Engineer: This site on the FabZ family dehydratase from Crossiella equi mixes acidic side chains, small hydrophobic patches and exposed backbone. How does a nanobody satisfy all three?

The target sequence is: MRGRVRLVSATEKDGGGGTAVATMRVAEDEPVFAGHYPNFPIFPGVCLIDAADQSARAVSAERNQVLRAVEKARFLGAVLPGDDLEITLDWTRQDNTWRYSAAVRSPRGEAAKIQLRYTEEPGQ

The starting nanobody is: QVQLQESGGGLVQAGGSLRLSCAASGNISNIRAMGWYRQAPGKEREFVASILSDGFEKYADSVKGRFTISRDNAKNTVYLQMNSLKPEDTAVYYCAVNLYRRGSPTSTYRYWGQGTQVTVSS

This is the structural model for those sequences.
């Protein structure tokens, strides 16, 4: 995936939870469309998971978080070349564990719901 | 090595303002984020604000609207403008810098400053 997410807003609550919004343009020339699928290009679900992970990593840049699991991934609508995506993040912290819920929306509505779990590694 | 030099702390009355500075030097070519944390006695160190290399700002809910983070890229210096200070803002404020690990696009090192005391009296 060549697309980059861009953070629009983020707020962190006491205790380490928070909310954020990110956007991403799905470029019409994404290489994956050549194989997925000829004559009917659809942005793959794994690329939506990657977009969610990029968003969570961007909003947590001041923490050294490591992805441990994709706990849920539900794909609810197709994402097409040229789509502008809105990715809404909501996360909670419990001890050293951070869980992010990502809702991905396309111009046609809800496209995916993805849940990611991270732990923080010690810094130098 | 990375060196962080904090300044600007002190004693101020409630409603007042302070500006914290933190200059980063050393091997700092791959900065991912710069930010501020604070720790009051007997409490866990908590996030205050951060600024990413592209300029995106993030704030703790408790300081949003009162504090402003900014960065001077030429000086590798991060600032925290603290307005409308309250006694509950009293803490040691720590500068932090996250750098990408060599050869890794996803892992970082975090370096901490020594801290600067901010005391807000009623």
């Amino acid at each position: 995936m060549r697309g980059r997410v861009r953070l629009v807003s983020a707020t962190e609550k006491d205790g380490g939870g928070g909310t954020a919004v990110a956007t991403m343009r799905v470029a019409e020339d994404e290489p994956v469309f050549a194989g997925h699928y000829p004559n009917f290009p659809i942005f793959p679900g794994v690329c939506l998971i990657d977009a969610a992970d990029q968003s969570a990593r961007a909003v947590s840049a001041e923490r050294n978080q490591v992805l441990r699991a994709v706990e849920k991934a539900r794909f609810l609508g197709a994402v097409l070349p040229g789509d502008d995506l809105e990715i809404t993040l909501d996360w909670t912290r419990q001890d050293n564990t951070w869980r992010y819920s990502a809702a991905v929306r396309s111009p046609r509505g809800e496209a995916a719901k993805i849940q990611l779990r991270y732990t923080e590694e010690p810094g130098q | 090595q990375v060196q962080l030099q904090e300044s600007g702390g002190g004693l101020v009355q409630a409603g007042g303002s302070l500006r914290l500075s933190c200059a980063a030097s050393g091997n700092i070519s791959n900065i991912r984020a710069m930010g501020w944390y604070r720790q009051a006695p007997g409490k866990e160190r908590e996030f205050v604000a951060s600024i990413l290399s592209d300029g995106f700002e993030k704030y703790a809910d408790s300081v949003k609207g009162r504090f402003t983070i900014s960065r001077d890229n030429a000086k590798n210096t991060v600032y925290l403008q603290m307005n409308s200070l309250k006694p509950e803002d009293t803490a040691v404020y720590y500068c932090a810098v996250n750098l990408y690990r060599r050869g890794s696009p996803t892992s970082t090192y975090r370096y901490w400053g020594q801290g600067t005391q901010v005391t807000v009296s009623s």

Analyst: It has to pair polar groups while covering nonpolar ones. All structures and binding effects here are computed and await experimental confirmation. Mutations are in the nanobody, numbered sequentially rather than by an antibody scheme.

Engineer: What happens with Y59K in CDR2, plus T106K and Y109I in CDR3?

Analyst: That mutant is predicted to bind worse. Originally, Tyr59 makes a backbone hydrogen bond with target Glu12, while Thr106 and Tyr109 rest against target Arg57 and Gln124. Lysine beside Arg57 could be repelled, but the mutant has no reliable placement.

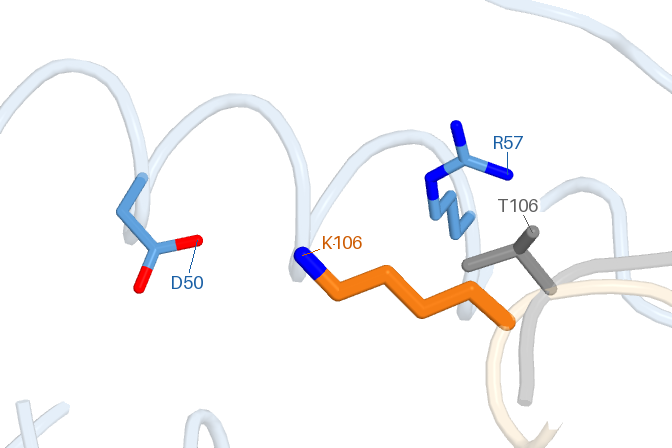
T106K near target Asp50 and Arg57, with old side chains gray, new ones orange and target residues blue. Throughout, dashed lines are the polar contacts of just the one model drawn; the text goes by what most predictions agree on, which may be fewer bonds.

Engineer: And R101Y with Y109W, both in CDR3?

Analyst: Predicted binding is worse. Arg101 only grazes target Asn64, and tryptophan may be too bulky where Tyr109 meets target Gln124. The new contacts are uncertain.

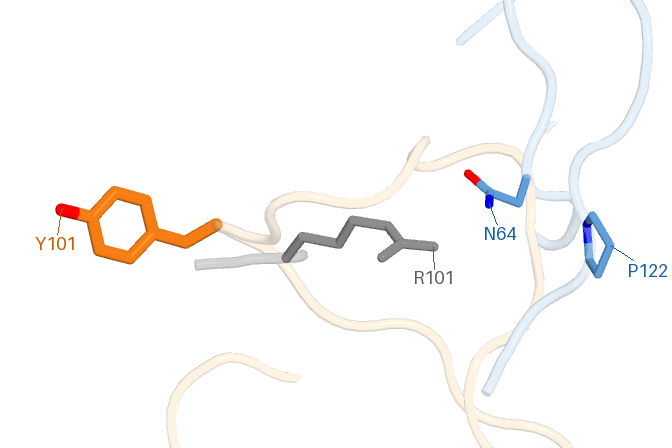
R101Y overlaid on the baseline pose, near target Asn64 and Pro122.

Engineer: What about R32L in CDR1 with T108H?

Analyst: This pair is also predicted to bind worse, with no settled pose. Arg32 touches target Ala61 and hydrogen-bonds to the target's Arg57 backbone, which a leucine side chain cannot do. Thr108 in CDR3 bonds through its backbone to target Asn64.

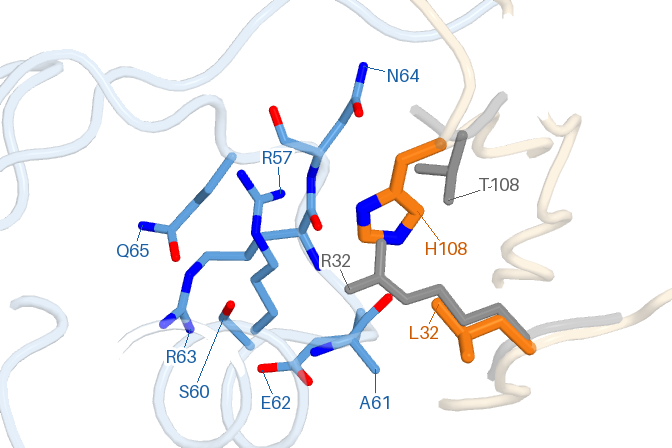
T108H and R32L overlaid on the baseline pose, near target Arg57, Ala61 and Asn64.

Engineer: R32S with S50H?

Analyst: Worse binding is predicted, and the placement is unclear. Serine lacks Arg32's reach, while histidine may crowd the spot where CDR2's Ser50 hydrogen-bonds to target Glu62.

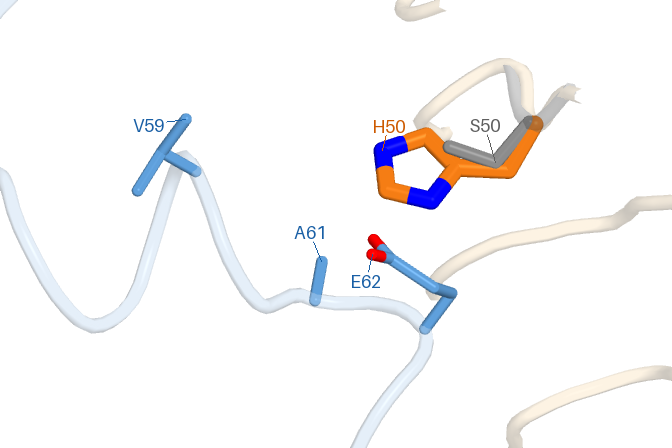
S50H overlaid on the baseline pose, near target Val59, Ala61 and Glu62.

Engineer: How about L52V in CDR2 with R110K in CDR3?

Analyst: The mutant is predicted to bind better and becomes the baseline. Val52 keeps leucine's contact with target Ala61. Lys110 merely brushes target Gly123 and Gln124, giving up arginine's salt bridge to Glu120 and hydrogen bond to the Glu62 backbone. The nanobody's Thr106 and Thr108 lose contacts too, so the contacts don't explain the gain.

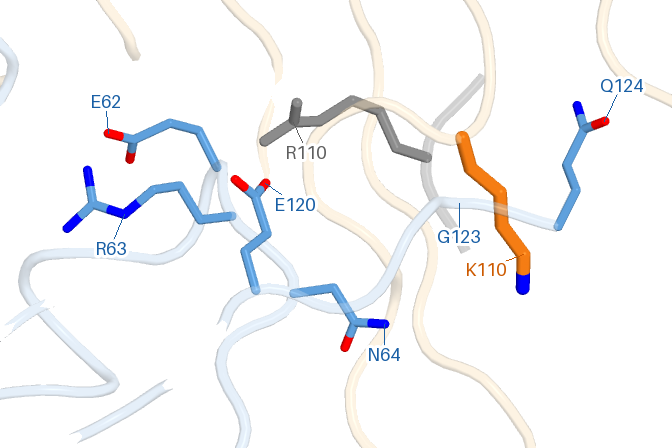
R110K near target Glu62, Glu120, Gly123 and Gln124.

Engineer: From there, A33L with N98R?

Analyst: Far worse binding is predicted, without a dependable pose. Ala33 in CDR1 sits against target Ala61, and Asn98 in CDR3 against target Glu62. Both replacements are larger, so crowding is plausible.

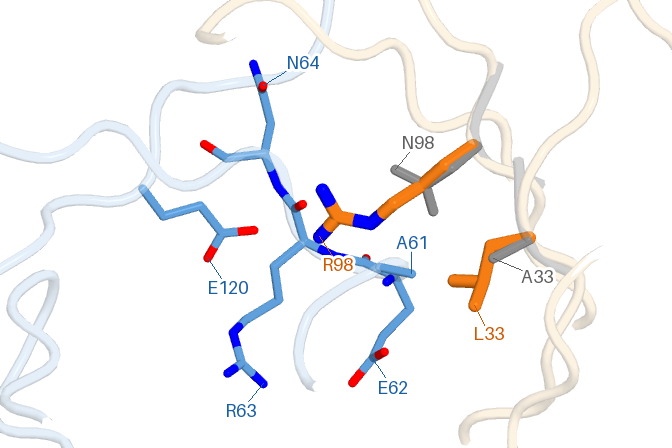
N98R and A33L overlaid on the baseline pose, near target Ala61 and Glu62.

Engineer: And S50N with K110T?

Analyst: These too are predicted to bind far worse, leaving the placement unresolved. Asparagine may fit poorly where Ser50 nestles against target Glu62, and threonine removes Lys110's positive charge near an acidic surface.

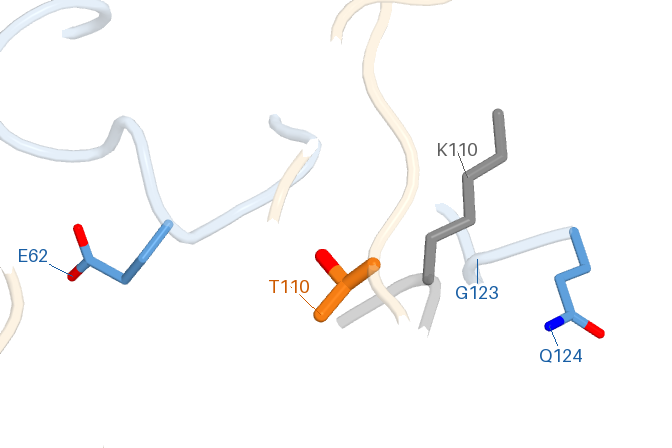
K110T overlaid on the baseline pose, near target Glu62, Gly123 and Gln124.

Engineer: What do V52Q and R101H do?

Analyst: They improve predicted binding, and both carry forward. Gln52 still touches target Ala61 and adds a hydrogen bond to the Ala58 backbone, impossible for valine's side chain. His101 loses arginine's faint contact with the target's tail. Meanwhile, nanobody Ala33 and Ser50 regain contacts with target Glu62, and Glu44 its salt bridge to target Arg93. The glutamine plausibly helps, but isn't tested alone.

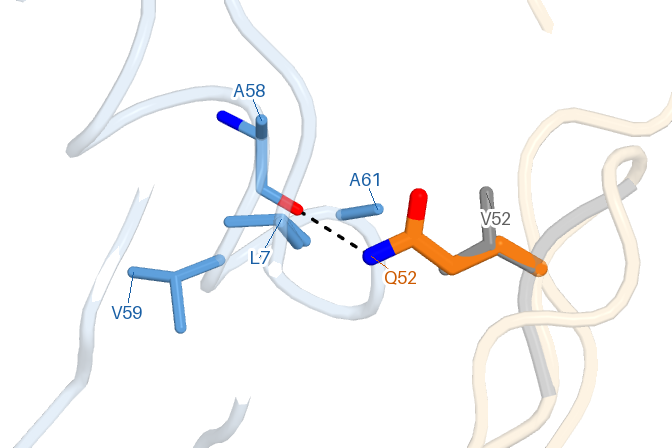
V52Q near target Leu7, Ala58, Val59 and Ala61.

Engineer: What about I31F in CDR1, E57L in CDR2 and H101R?

Analyst: Together they are predicted to bind better, making a new baseline. Positions 31 and 57 have no stable target contact before or after, and Arg101 only skims target Asn64, Pro122 and Gly123. Nanobody Asn98 even loses hydrogen bonds to the target backbone, so the contacts leave this gain unexplained.

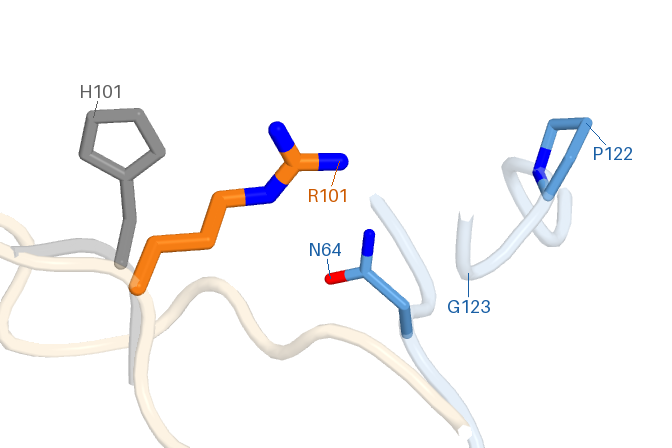
H101R near target Asn64, Pro122 and Gly123.

Engineer: A33T with Y109H?

Analyst: Predicted binding is better, and both are kept. Thr33 preserves the contact with target Ala61. Where Tyr109 lay against target Gly123 and Gln124, His109 touches Gln124 and hydrogen-bonds to it. Nanobody Asn98 gains a bond to the target's Glu62 backbone, and Thr108 one to target Asn64. These may outweigh Arg32's lost backbone bond and Gln52's lost contact with target Ala61.

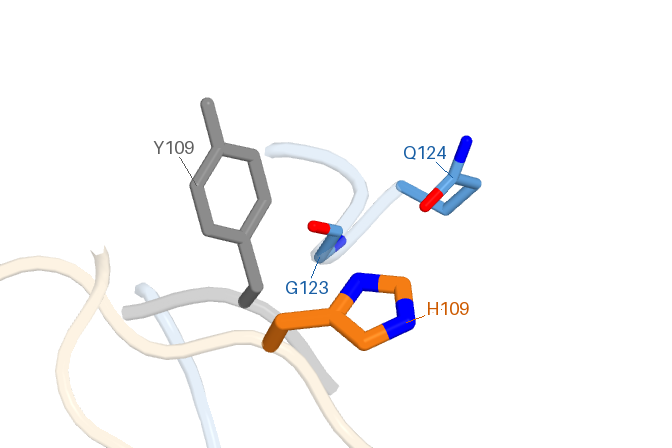
Y109H near target Gly123 and Gln124.

Engineer: What about S50P, F56W and Y59R, all in CDR2?

Analyst: That mutant is predicted to bind far worse and has no trustworthy pose. Proline lacks Ser50's hydroxyl for target Glu62. Tryptophan may overfill Phe56's place on the target strand from Leu7 to Ala10, and arginine might disturb Tyr59's backbone pairing with target Glu12.

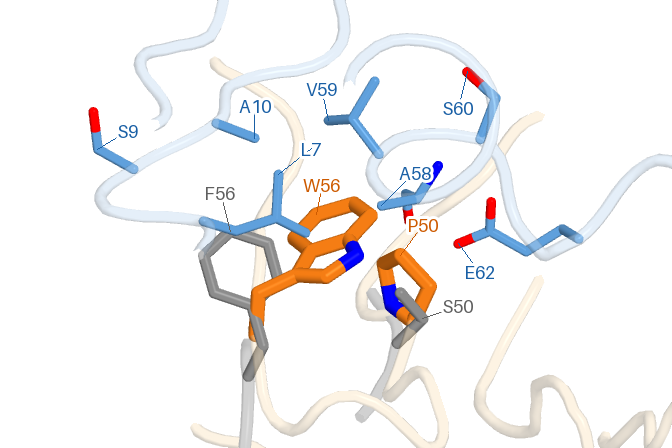
F56W and S50P overlaid on the baseline pose, near target Leu7, Ala10 and Glu62.

Engineer: And R101K, S107L and T108V in CDR3?

Analyst: Binding is predicted to be far worse. Position 101 stays peripheral, and Leu107 presses on target Asn64, which serine only grazed. Val108 keeps the backbone bond to Asn64 but loses threonine's side-chain bond. Nanobody Asn98 and Lys110 also lose bonds to the target's Glu62 backbone, suggesting that nonpolar contact cannot replace this polar network.

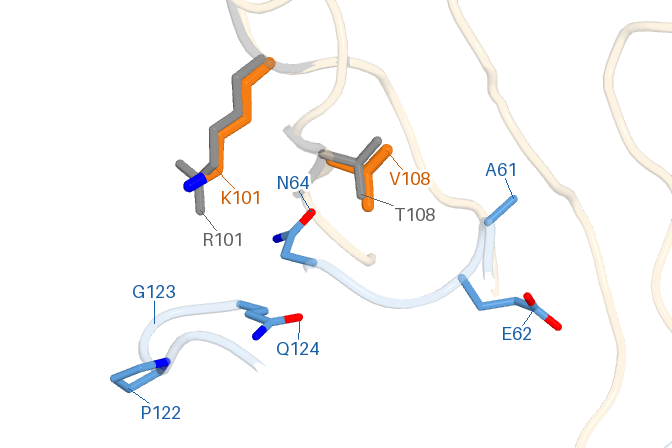
T108V and R101K near target Glu62, Asn64 and Gly123.

Engineer: F56E with R101V?

Analyst: The prediction is far worse binding, with uncertain geometry. Arg101 hardly reaches target Gln124, so the likelier cause is putting a charge where Phe56 covers the target's largely nonpolar Leu7 to Ala10 stretch.

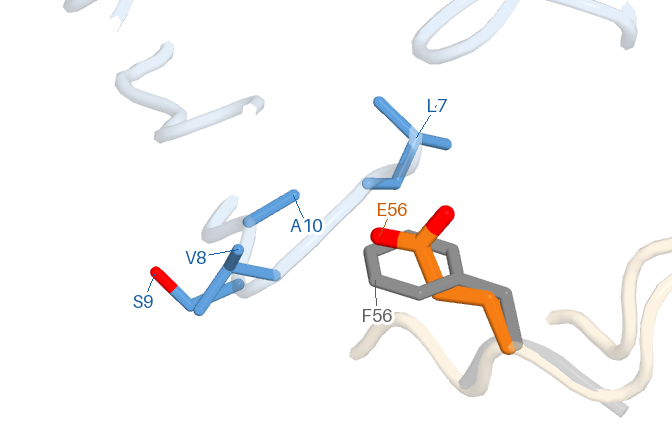
F56E overlaid on the baseline pose, near target Leu7, Val8, Ser9 and Ala10.

Engineer: How does F56S fare with Y59H?

Analyst: It is predicted to bind far worse, with no clear pose. Serine is probably too small to cover that strand, although histidine could also unsettle Tyr59's pairing with target Glu12.

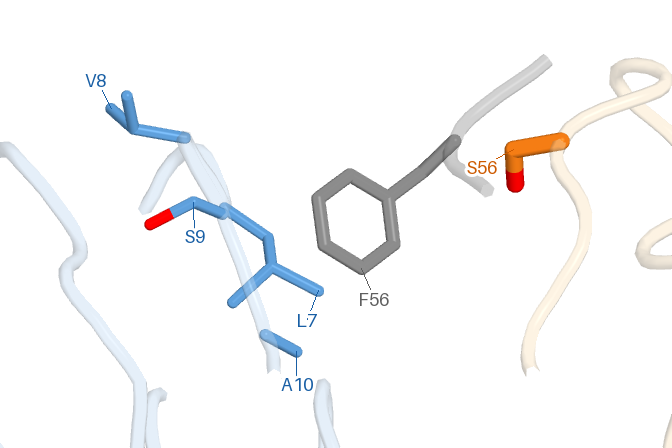
F56S near target Leu7, Val8, Ser9 and Ala10.

Engineer: And T33R with Y59H?

Analyst: Again predicted binding is far worse and the placement doubtful. Arginine may not fit where Thr33 meets target Ala61. Y59H is shared with the previous mutant, however, and could contribute to both losses.

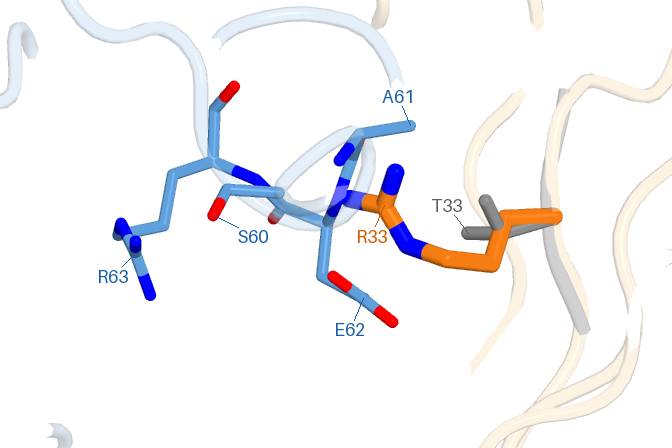
T33R overlaid on the baseline pose, near target Ala61 and Glu62.

Engineer: What about T33A with H109R?

Analyst: The pair is predicted to bind worse. Ala33 still touches target Ala61, and nanobody Gln52 regains contact there, but Arg109 holds no steady contact. Losing histidine's hydrogen bond and packing with target Gln124 is the likely cost.

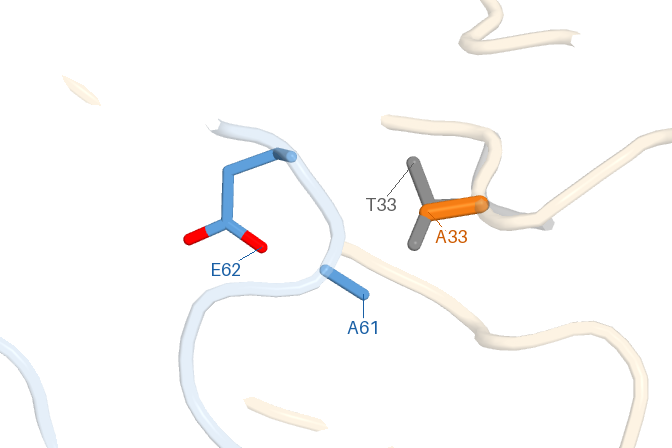
T33A near target Ala61 and Glu62.

Engineer: Which design comes out best overall?

Analyst: The one carrying I31F, A33T, L52Q, E57L, Y109H and R110K. It is predicted to bind far better than the start, with a confidently modelled interface.

Its sequence is: QVQLQESGGGLVQAGGSLRLSCAASGNISNFRTMGWYRQAPGKEREFVASIQSDGFLKYADSVKGRFTISRDNAKNTVYLQMNSLKPEDTAVYYCAVNLYRRGSPTSTHKYWGQGTQVTVSS

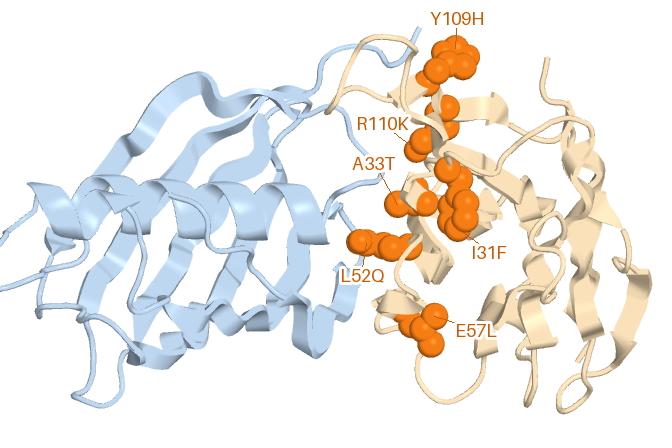
The final complex, with the target pale blue, the nanobody pale orange and side chains that differ from the start as orange spheres.

Engineer: So what does this target want from a binder?

Analyst: The predictions favor Phe56 over the target's Leu7 to Ala10 strand, with Tyr59 and Asp61 pairing backbones with target Glu12. Lys58 forms salt bridges to target Glu12 and Glu62, Phe47 lies against both, and Glu44 pairs with target Arg93, though those three nanobody residues are never varied.

Around target Ala61 and Glu62, they favor compact side chains at nanobody positions 33 and 50, with Asn98 and Lys110 bonding to the target backbone. Hydrogen-bonding side chains also suit positions 52, 108 and 109: glutamine for the target's Ala58 backbone, threonine for its Asn64 and histidine for its Gln124.

They disfavor bulk at 33, 50 or 98, replacing Phe56 or Tyr59, and trading the CDR3 hydrogen bonds for nonpolar contact. Because every mutant combines changes, these single-position preferences remain inferences.